Biochemist: How does a small helical protein grip a surface where exposed aromatic rings lie among charged and polar groups? That is the problem posed by this glycoside hydrolase family 13 N-terminal domain-containing protein from Desulfobulbaceae.

The target sequence, possibly a single domain, is: MKRVFCLCVGVTLLSGCASHSCRVEGGTLTLLLDRPGAAQVALAISLDRFTPRPAHRTSDAWAVSVPAGASFRYFYLVDNQVFLPDCRLREQDDFGAWNCVYEPEL

The starting minibinder, 88 residues long, is: GEKLRELARELLEEFADRIKEKLGPDDEKKERIMRIVEAILEVFINGGDPESEEIQELMEELREEADDEGDMSLIKFIYQAFQALKSQ

Predicted structure:
Amino acid sequence: MKRVFCLCVGVTLLSGCASHSCRVEGGTLTLLLDRPGAAQVALAISLDRFTPRPAHRTSDAWAVSVPAGASFRYFYLVDNQVFLPDCRLREQDDFGAWNCVYEPEL
Amino acid sequence: GEKLRELARELLEEFADRIKEKLGPDDEKKERIMRIVEAILEVFINGGDPESEEIQELMEELREEADDEGDMSLIKFIYQAFQALKSQ
């Protein structure tokens, strides 16, 4: 009974971890963020010194596309608030804050 | 109000300490950056719109000063400072 309850909690936590994803197609990286309650979402990447890039709401997620050829650091602005998704690669900056890292290599 | 100005002063002091540590002894560049950051925080304190043309121009000025990866952390700090000030 206790182990079955832990499995249910674990499944719920894993479902929460699926809020951010990306895909590459034809030299374009598309980042997706599942924030259906947000009024606006933007992506900030280090390549242009974190100039906000508005995401577009789709039926499934907020989507924004950037060229896939360079590595960069990134975070989201969700309703003008910094949001760090559950990305696999992270790096701490000189101010002690964490940024997600995109690496185009294998 | 007065609590908001006190928080902004604390953020400015923290920012000044970090920029001195990270950018080295270039006093002229540090002074330009500090003036820009202070101007941004004053707009926020006075209830200014974070998406206003005034903020956008100041952020672009800051980006022109941010030449390398250490300088780029300044941009994220401003967004976090706005978030902290707005939450008050």

Structural biologist: All the structures and outcomes here are computed, and none is measured. The target offers strands carrying F75, L77, V82 and N99, and loops carrying R49, F50, N80 and F95. Mutations always refer to the binder, and each variant is built on and compared with the best design so far.

Biochemist: Take R63K with S73V. R63 hydrogen-bonds to target T51 and the backbone of R49 and F50, while S73 rests against target D93 and F95.

Structural biologist: The pair is predicted to be very harmful. No reliable binding arrangement emerges, so neither mutation can be singled out.

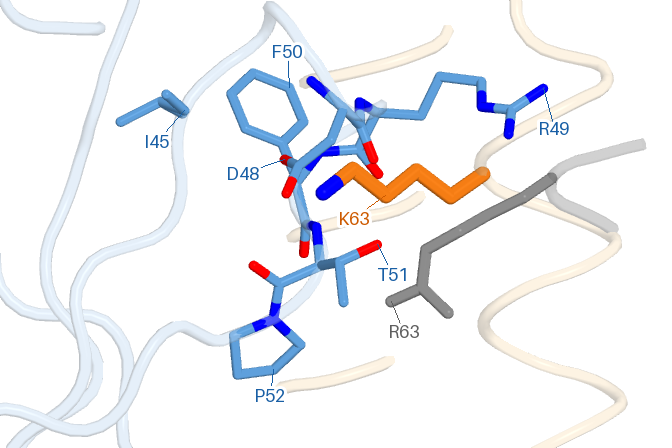
R63K overlaid on the earlier pose near target R49, F50 and T51, with the old side chain gray, the new one orange and target residues blue. Here and below, any dashes link polar atoms that lie close in one sampled model; the text counts only contacts that most of the models share.

Biochemist: What about F82Y and Q83N? F82 grazes target N80, and Q83 contacts target Q81 and hydrogen-bonds to the V82 backbone.

Structural biologist: They are predicted to be helpful, and both are kept. Y82 still only grazes target N80, but N83 now bonds to that residue's backbone, which a shorter amide may reach more comfortably. Binder S73 also gains a hydrogen bond to target D93.

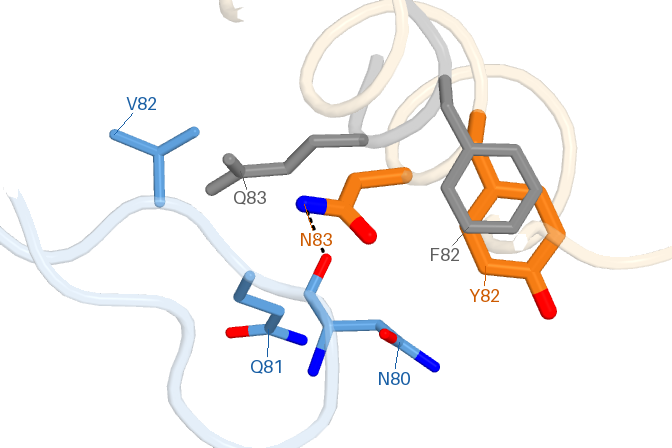
F82Y and Q83N beside target N80, Q81 and V82.

Biochemist: Next come M72D and I75V in helix 4. M72 brushes target F50, and I75 lies against it.

Structural biologist: This variant is predicted to be highly advantageous and becomes the best design so far. The pose shifts. D72 hydrogen-bonds to target N99 despite the like charge of nearby D93, V75 touches target F50 and F75, and binder D71 forms a salt bridge with target R49. Smaller side chains may let the helix settle better, though the two share the credit.

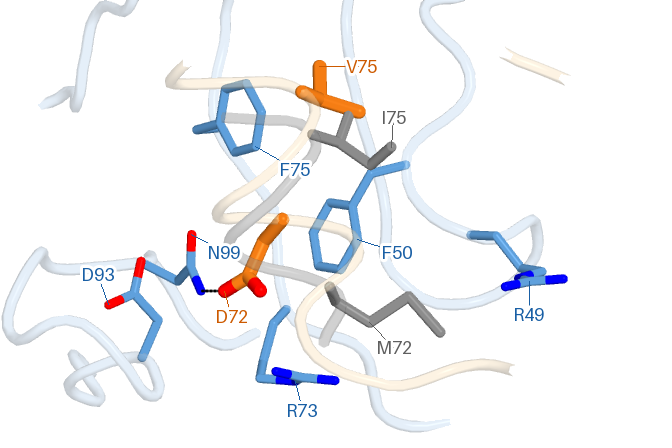
M72D and I75V among target F50, F75, D93 and N99.

Biochemist: And K22E with Y82I? K22 now bonds to the backbone of target D94 and leans on F95, while Y82 contacts target N80.

Structural biologist: Together they are predicted to be severely damaging, with no dependable pose. Glutamate cannot donate lysine's hydrogen bond and might repel target D94, but losing the tyrosine could also matter.

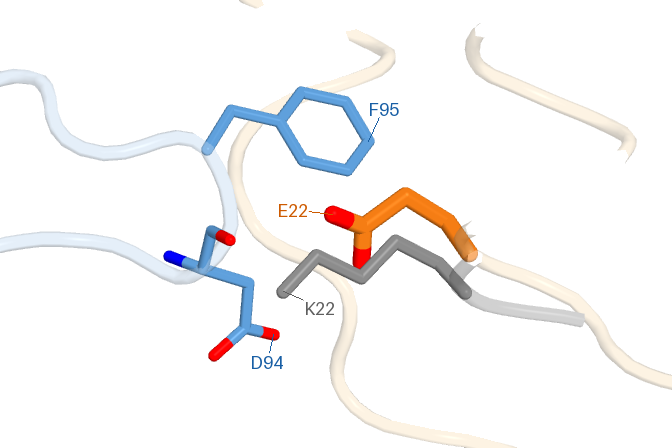
K22E overlaid on the earlier pose beside target D94 and F95.

Biochemist: Consider R63M and D72E. R63 holds target R49 and T51, and D72 touches target F50, D93 and N99.

Structural biologist: The combination is predicted to be very harmful. M63 stays on target R49 but loses T51 and the side-chain hydrogen bond to the R49 backbone. E72 keeps its partners and adds a salt bridge to target R73, so I suspect the missing donor at 63.

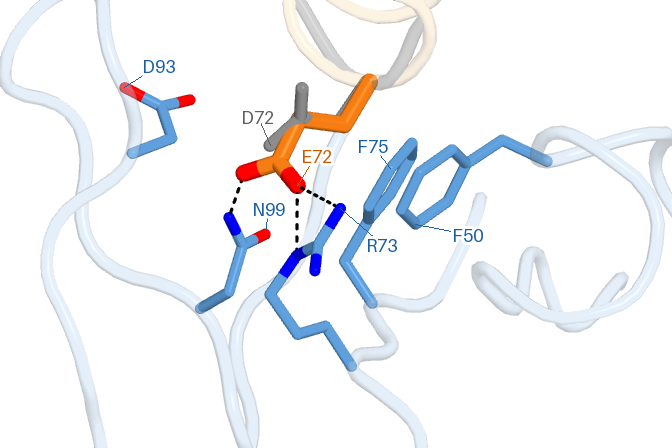
D72E near target F50, R73, D93 and N99.

Biochemist: What of two leucines, R18L and R63L? R18 skims target F95, and R63 bonds to the target R49 backbone.

Structural biologist: They are predicted to be strongly damaging, and the binder finds no convincing placement. Leucine, like methionine, has no side-chain donor for that loop, though R18L may contribute.

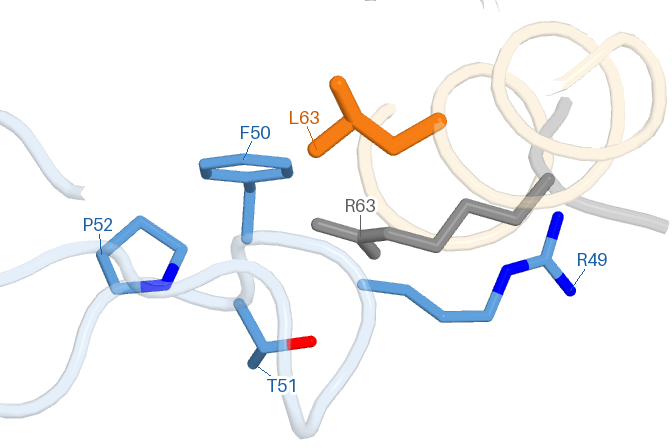
R63L overlaid on the earlier pose near target R49, F50 and T51.

Biochemist: Then K76Y and N83Q. K76 lies across target F75 and V82, pairs with D93, and bonds to N99 and the W98 backbone. N83 bonds to the target N80 backbone.

Structural biologist: This is predicted to be very harmful, leaving the pose uncertain. A rigid ring probably cannot replace lysine's flexible stem and charged tip. N83Q also undoes part of an earlier improvement.

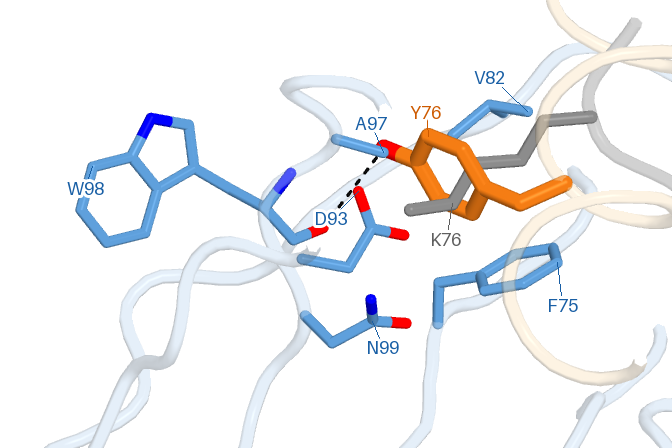
K76Y among target F75, V82, D93, W98 and N99.

Biochemist: How about K22H, V75I, Y79N and N83F? On the target, K22 meets D94 and F95, V75 meets F50 and F75, Y79 covers P52, L77 and N80, and N83 bonds to N80.

Structural biologist: The set is predicted to be severely damaging. No trustworthy pose remains, and too much changes to assign blame.

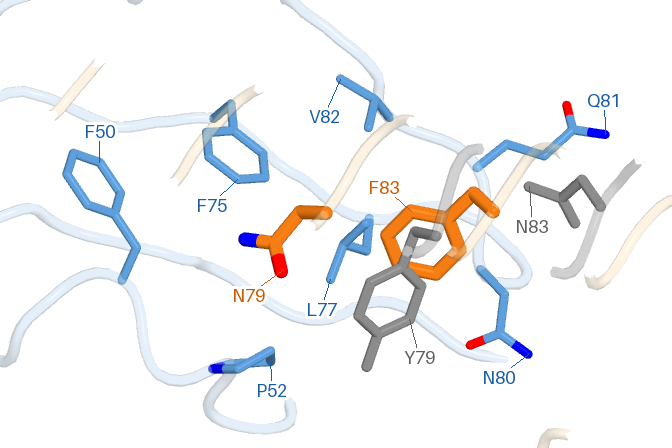
Y79N and N83F overlaid on the earlier pose near target P52, L77 and N80.

Biochemist: D67E and Y79F are chemically conservative. D67 hardly reaches target R49, and Y79 sits on target P52, L77 and N80.

Structural biologist: They are predicted to be very harmful. Both new residues keep the old contacts, although binder D68 loses its salt bridge to target R49. The contacts do not readily explain so large a drop.

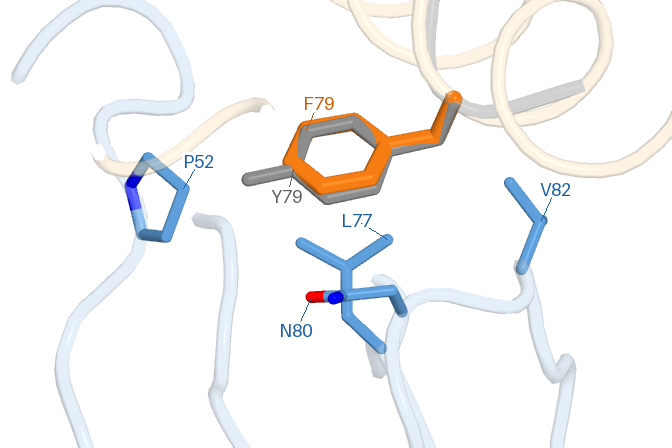
Y79F against target P52, L77 and N80.

Biochemist: What happens with E51L and R63K? E51 grazes target Q40, and R63 contacts target R49 and T51.

Structural biologist: This pairing is predicted to be highly damaging. The binder shifts, neither new residue holds a steady contact, and binder D68 and D71 lose contacts with target R49. Disengaging from that loop may be the cost, whichever mutation causes it.

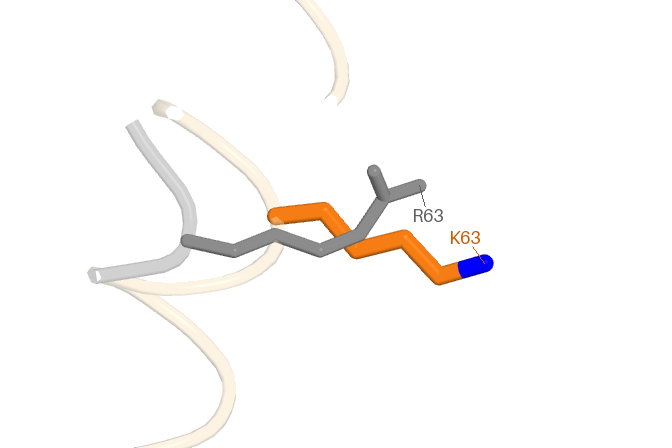
R63K with the old binder overlaid on the new pose, and no target residue close enough to draw.

Biochemist: And Y79T with Y82S? Y79 covers target P52, L77 and N80, and Y82 also touches N80.

Structural biologist: Shrinking both is predicted to be very harmful, and no credible complex forms. Small hydroxyl-bearing side chains presumably cannot cover what the rings did.

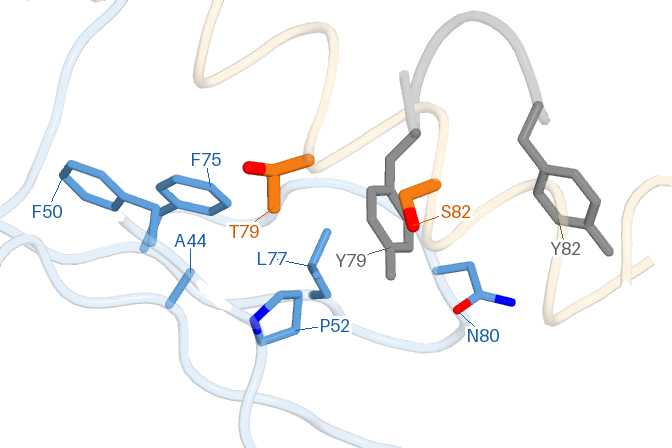
Y79T and Y82S overlaid on the earlier pose near target P52, L77 and N80.

Biochemist: Now E69K and S73V. E69 has no lasting target contact, while S73 bonds to target D93 and touches F95.

Structural biologist: These are predicted to be advantageous, and both carry forward. K69 brushes target F95, and V73 rests on it, giving up the hydrogen bond. Valine may suit the ring, and lysine the acidic loop around it. S73V accompanied a large loss earlier, so context evidently matters.

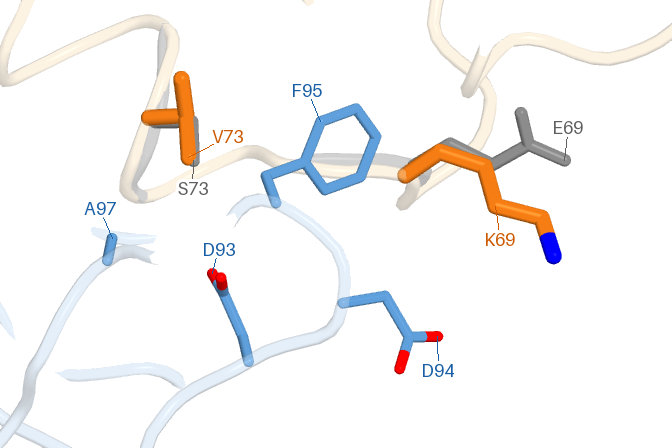
E69K and S73V near target D93, D94 and F95.

Biochemist: What about L7I, R63K, E64D and I78V? L7 and I78 make no steady target contact, R63 bonds to the target R49 backbone, and E64 barely reaches R49.

Structural biologist: The group is predicted to be helpful and becomes the best design so far. K63 bonds to target T51 and the R49 backbone. Binder D64 and E60 gain salt bridges to R49, while D71 loses its own. That acidic cluster plausibly explains the gain, though no mutation is isolated. Lysine can serve at 63 in this setting, despite the earlier losses.

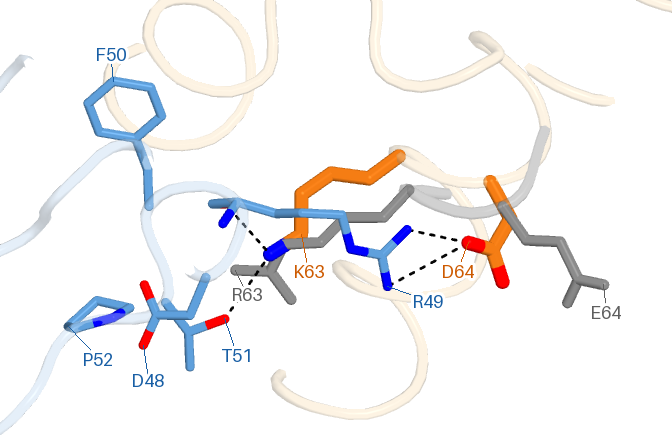
R63K and E64D beside target R49, F50 and T51.

Biochemist: Take D72Y and Y79A. D72 touches target F50 and bonds to N99, and Y79 covers target P52, L77 and N80.

Structural biologist: The result is predicted to be severely damaging, without a reliable pose. Tyrosine may crowd one spot while alanine leaves a gap at the other.

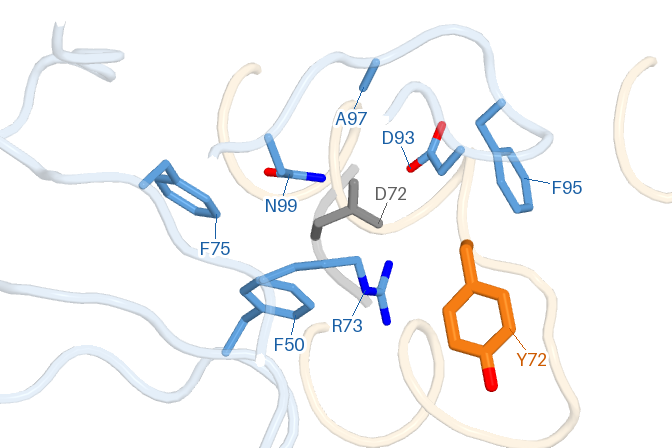
D72Y overlaid on the earlier pose near target F50, D93 and N99.

Biochemist: And K22G with K69I? K22 leans on target F95, which K69 just brushes.

Structural biologist: They are predicted to be very harmful. Neither replacement keeps a steady contact, the pose moves, and binder K63 loses target R49 and T51. Glycine may loosen helix 1, and removing both positive charges may weaken attraction to the acidic loop.

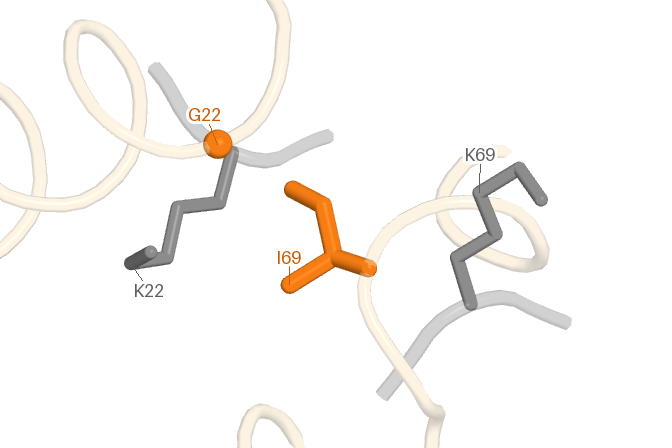
K22G and K69I with the old binder overlaid on the new pose, and no target residue close enough to draw.

Biochemist: Suppose D72Y comes with K76N. Both old residues bond to target N99; D72 also touches target F50, and K76 touches F75, V82 and W98.

Structural biologist: That is predicted to be strongly damaging. Y72 contacts target S46, F50 and R73 but loses N99. N76 keeps the hydrogen bonds yet misses target V82. Binder E60, D64 and D68 all lose their salt bridges to target R49, suggesting that the fit is disturbed further away.

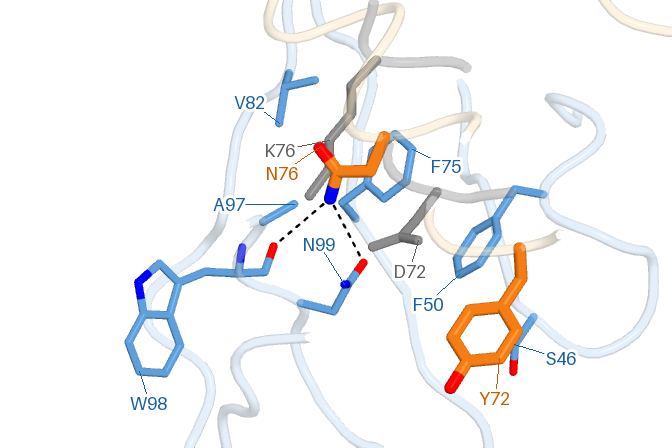
D72Y and K76N among target F50, F75, V82 and N99.

Biochemist: What of E60R and D68G? Both old residues form salt bridges with target R49, and E60 also bonds to target T51.

Structural biologist: They are predicted to be tolerated, with essentially no change, and are not kept. R60 has no steady contact and G68 only grazes target R49, but binder D71 regains its salt bridge. The acids seem able to cover for one another.

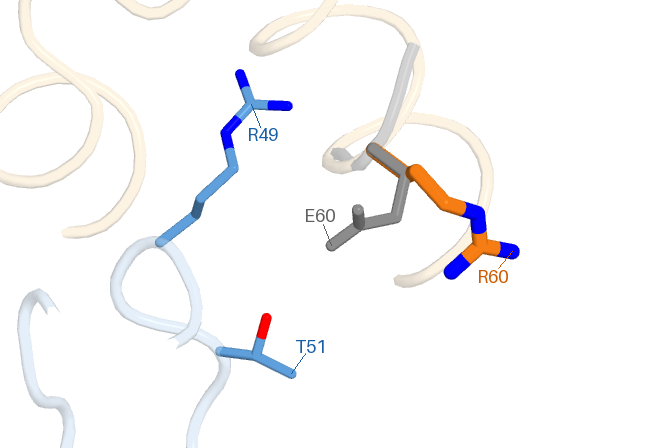
E60R near target R49 and T51.

Biochemist: Then K22E, L23K, D72E and K76T. K22 and L23 rest on target F95, D72 and K76 bond to target N99, and K76 spans target F75 and V82.

Structural biologist: This variant is predicted to be very harmful, with no dependable pose. It probably disturbs both the F95 patch and the strand contacts.

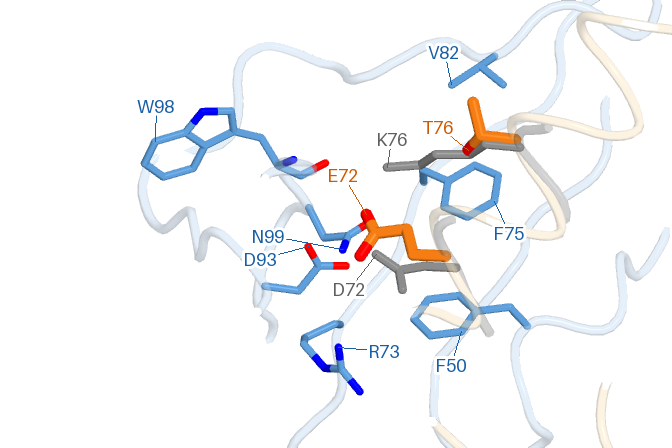
D72E and K76T overlaid on the earlier pose near target F75, V82 and N99.

Biochemist: Which design comes out best overall?

Structural biologist: The one carrying L7I, R63K, E64D, E69K, M72D, S73V, I75V, I78V, F82Y and Q83N. It is predicted to be far better than the start, with a confidently modelled interface.

Its sequence is: GEKLREIARELLEEFADRIKEKLGPDDEKKERIMRIVEAILEVFINGGDPESEEIQELMEELKDEADDKGDDVLVKFVYQAYNALKSQ

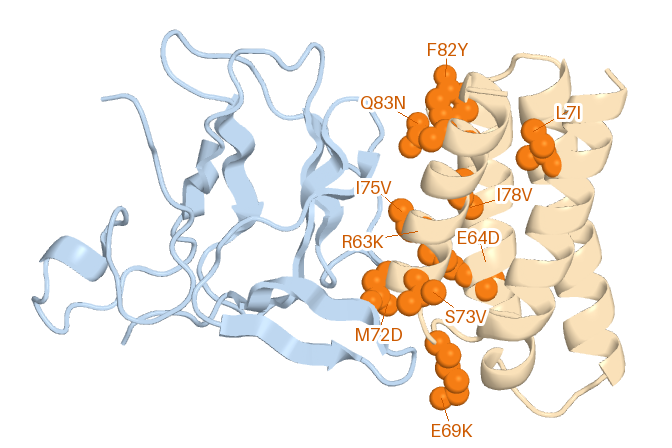
The final complex, with the target pale blue, the binder pale orange and side chains that differ from the start as orange spheres.

Biochemist: So what does this target want from a binder?

Structural biologist: The predictions favor a closely fitted helix 4. That means a short acid at 72 bonding to target N99, valine at 75 against target F50 and F75, and lysine at 76 reaching over target F75 and V82 to W98 and N99. Tyrosine at 79 covers target P52 and L77, while Y82 and N83 meet target N80.

Around target R49 they favor several acids, drawn from binder positions 60, 64, 68 and 71, plus a long hydrogen-bond donor at 63. Target F95 suits the nonpolar surfaces of binder K22, L23 and V73.

They disfavor nonpolar residues at 63, larger side chains at 72, and replacing K22, K76 or Y79. Those mutations all came with others, so each warning is an inference.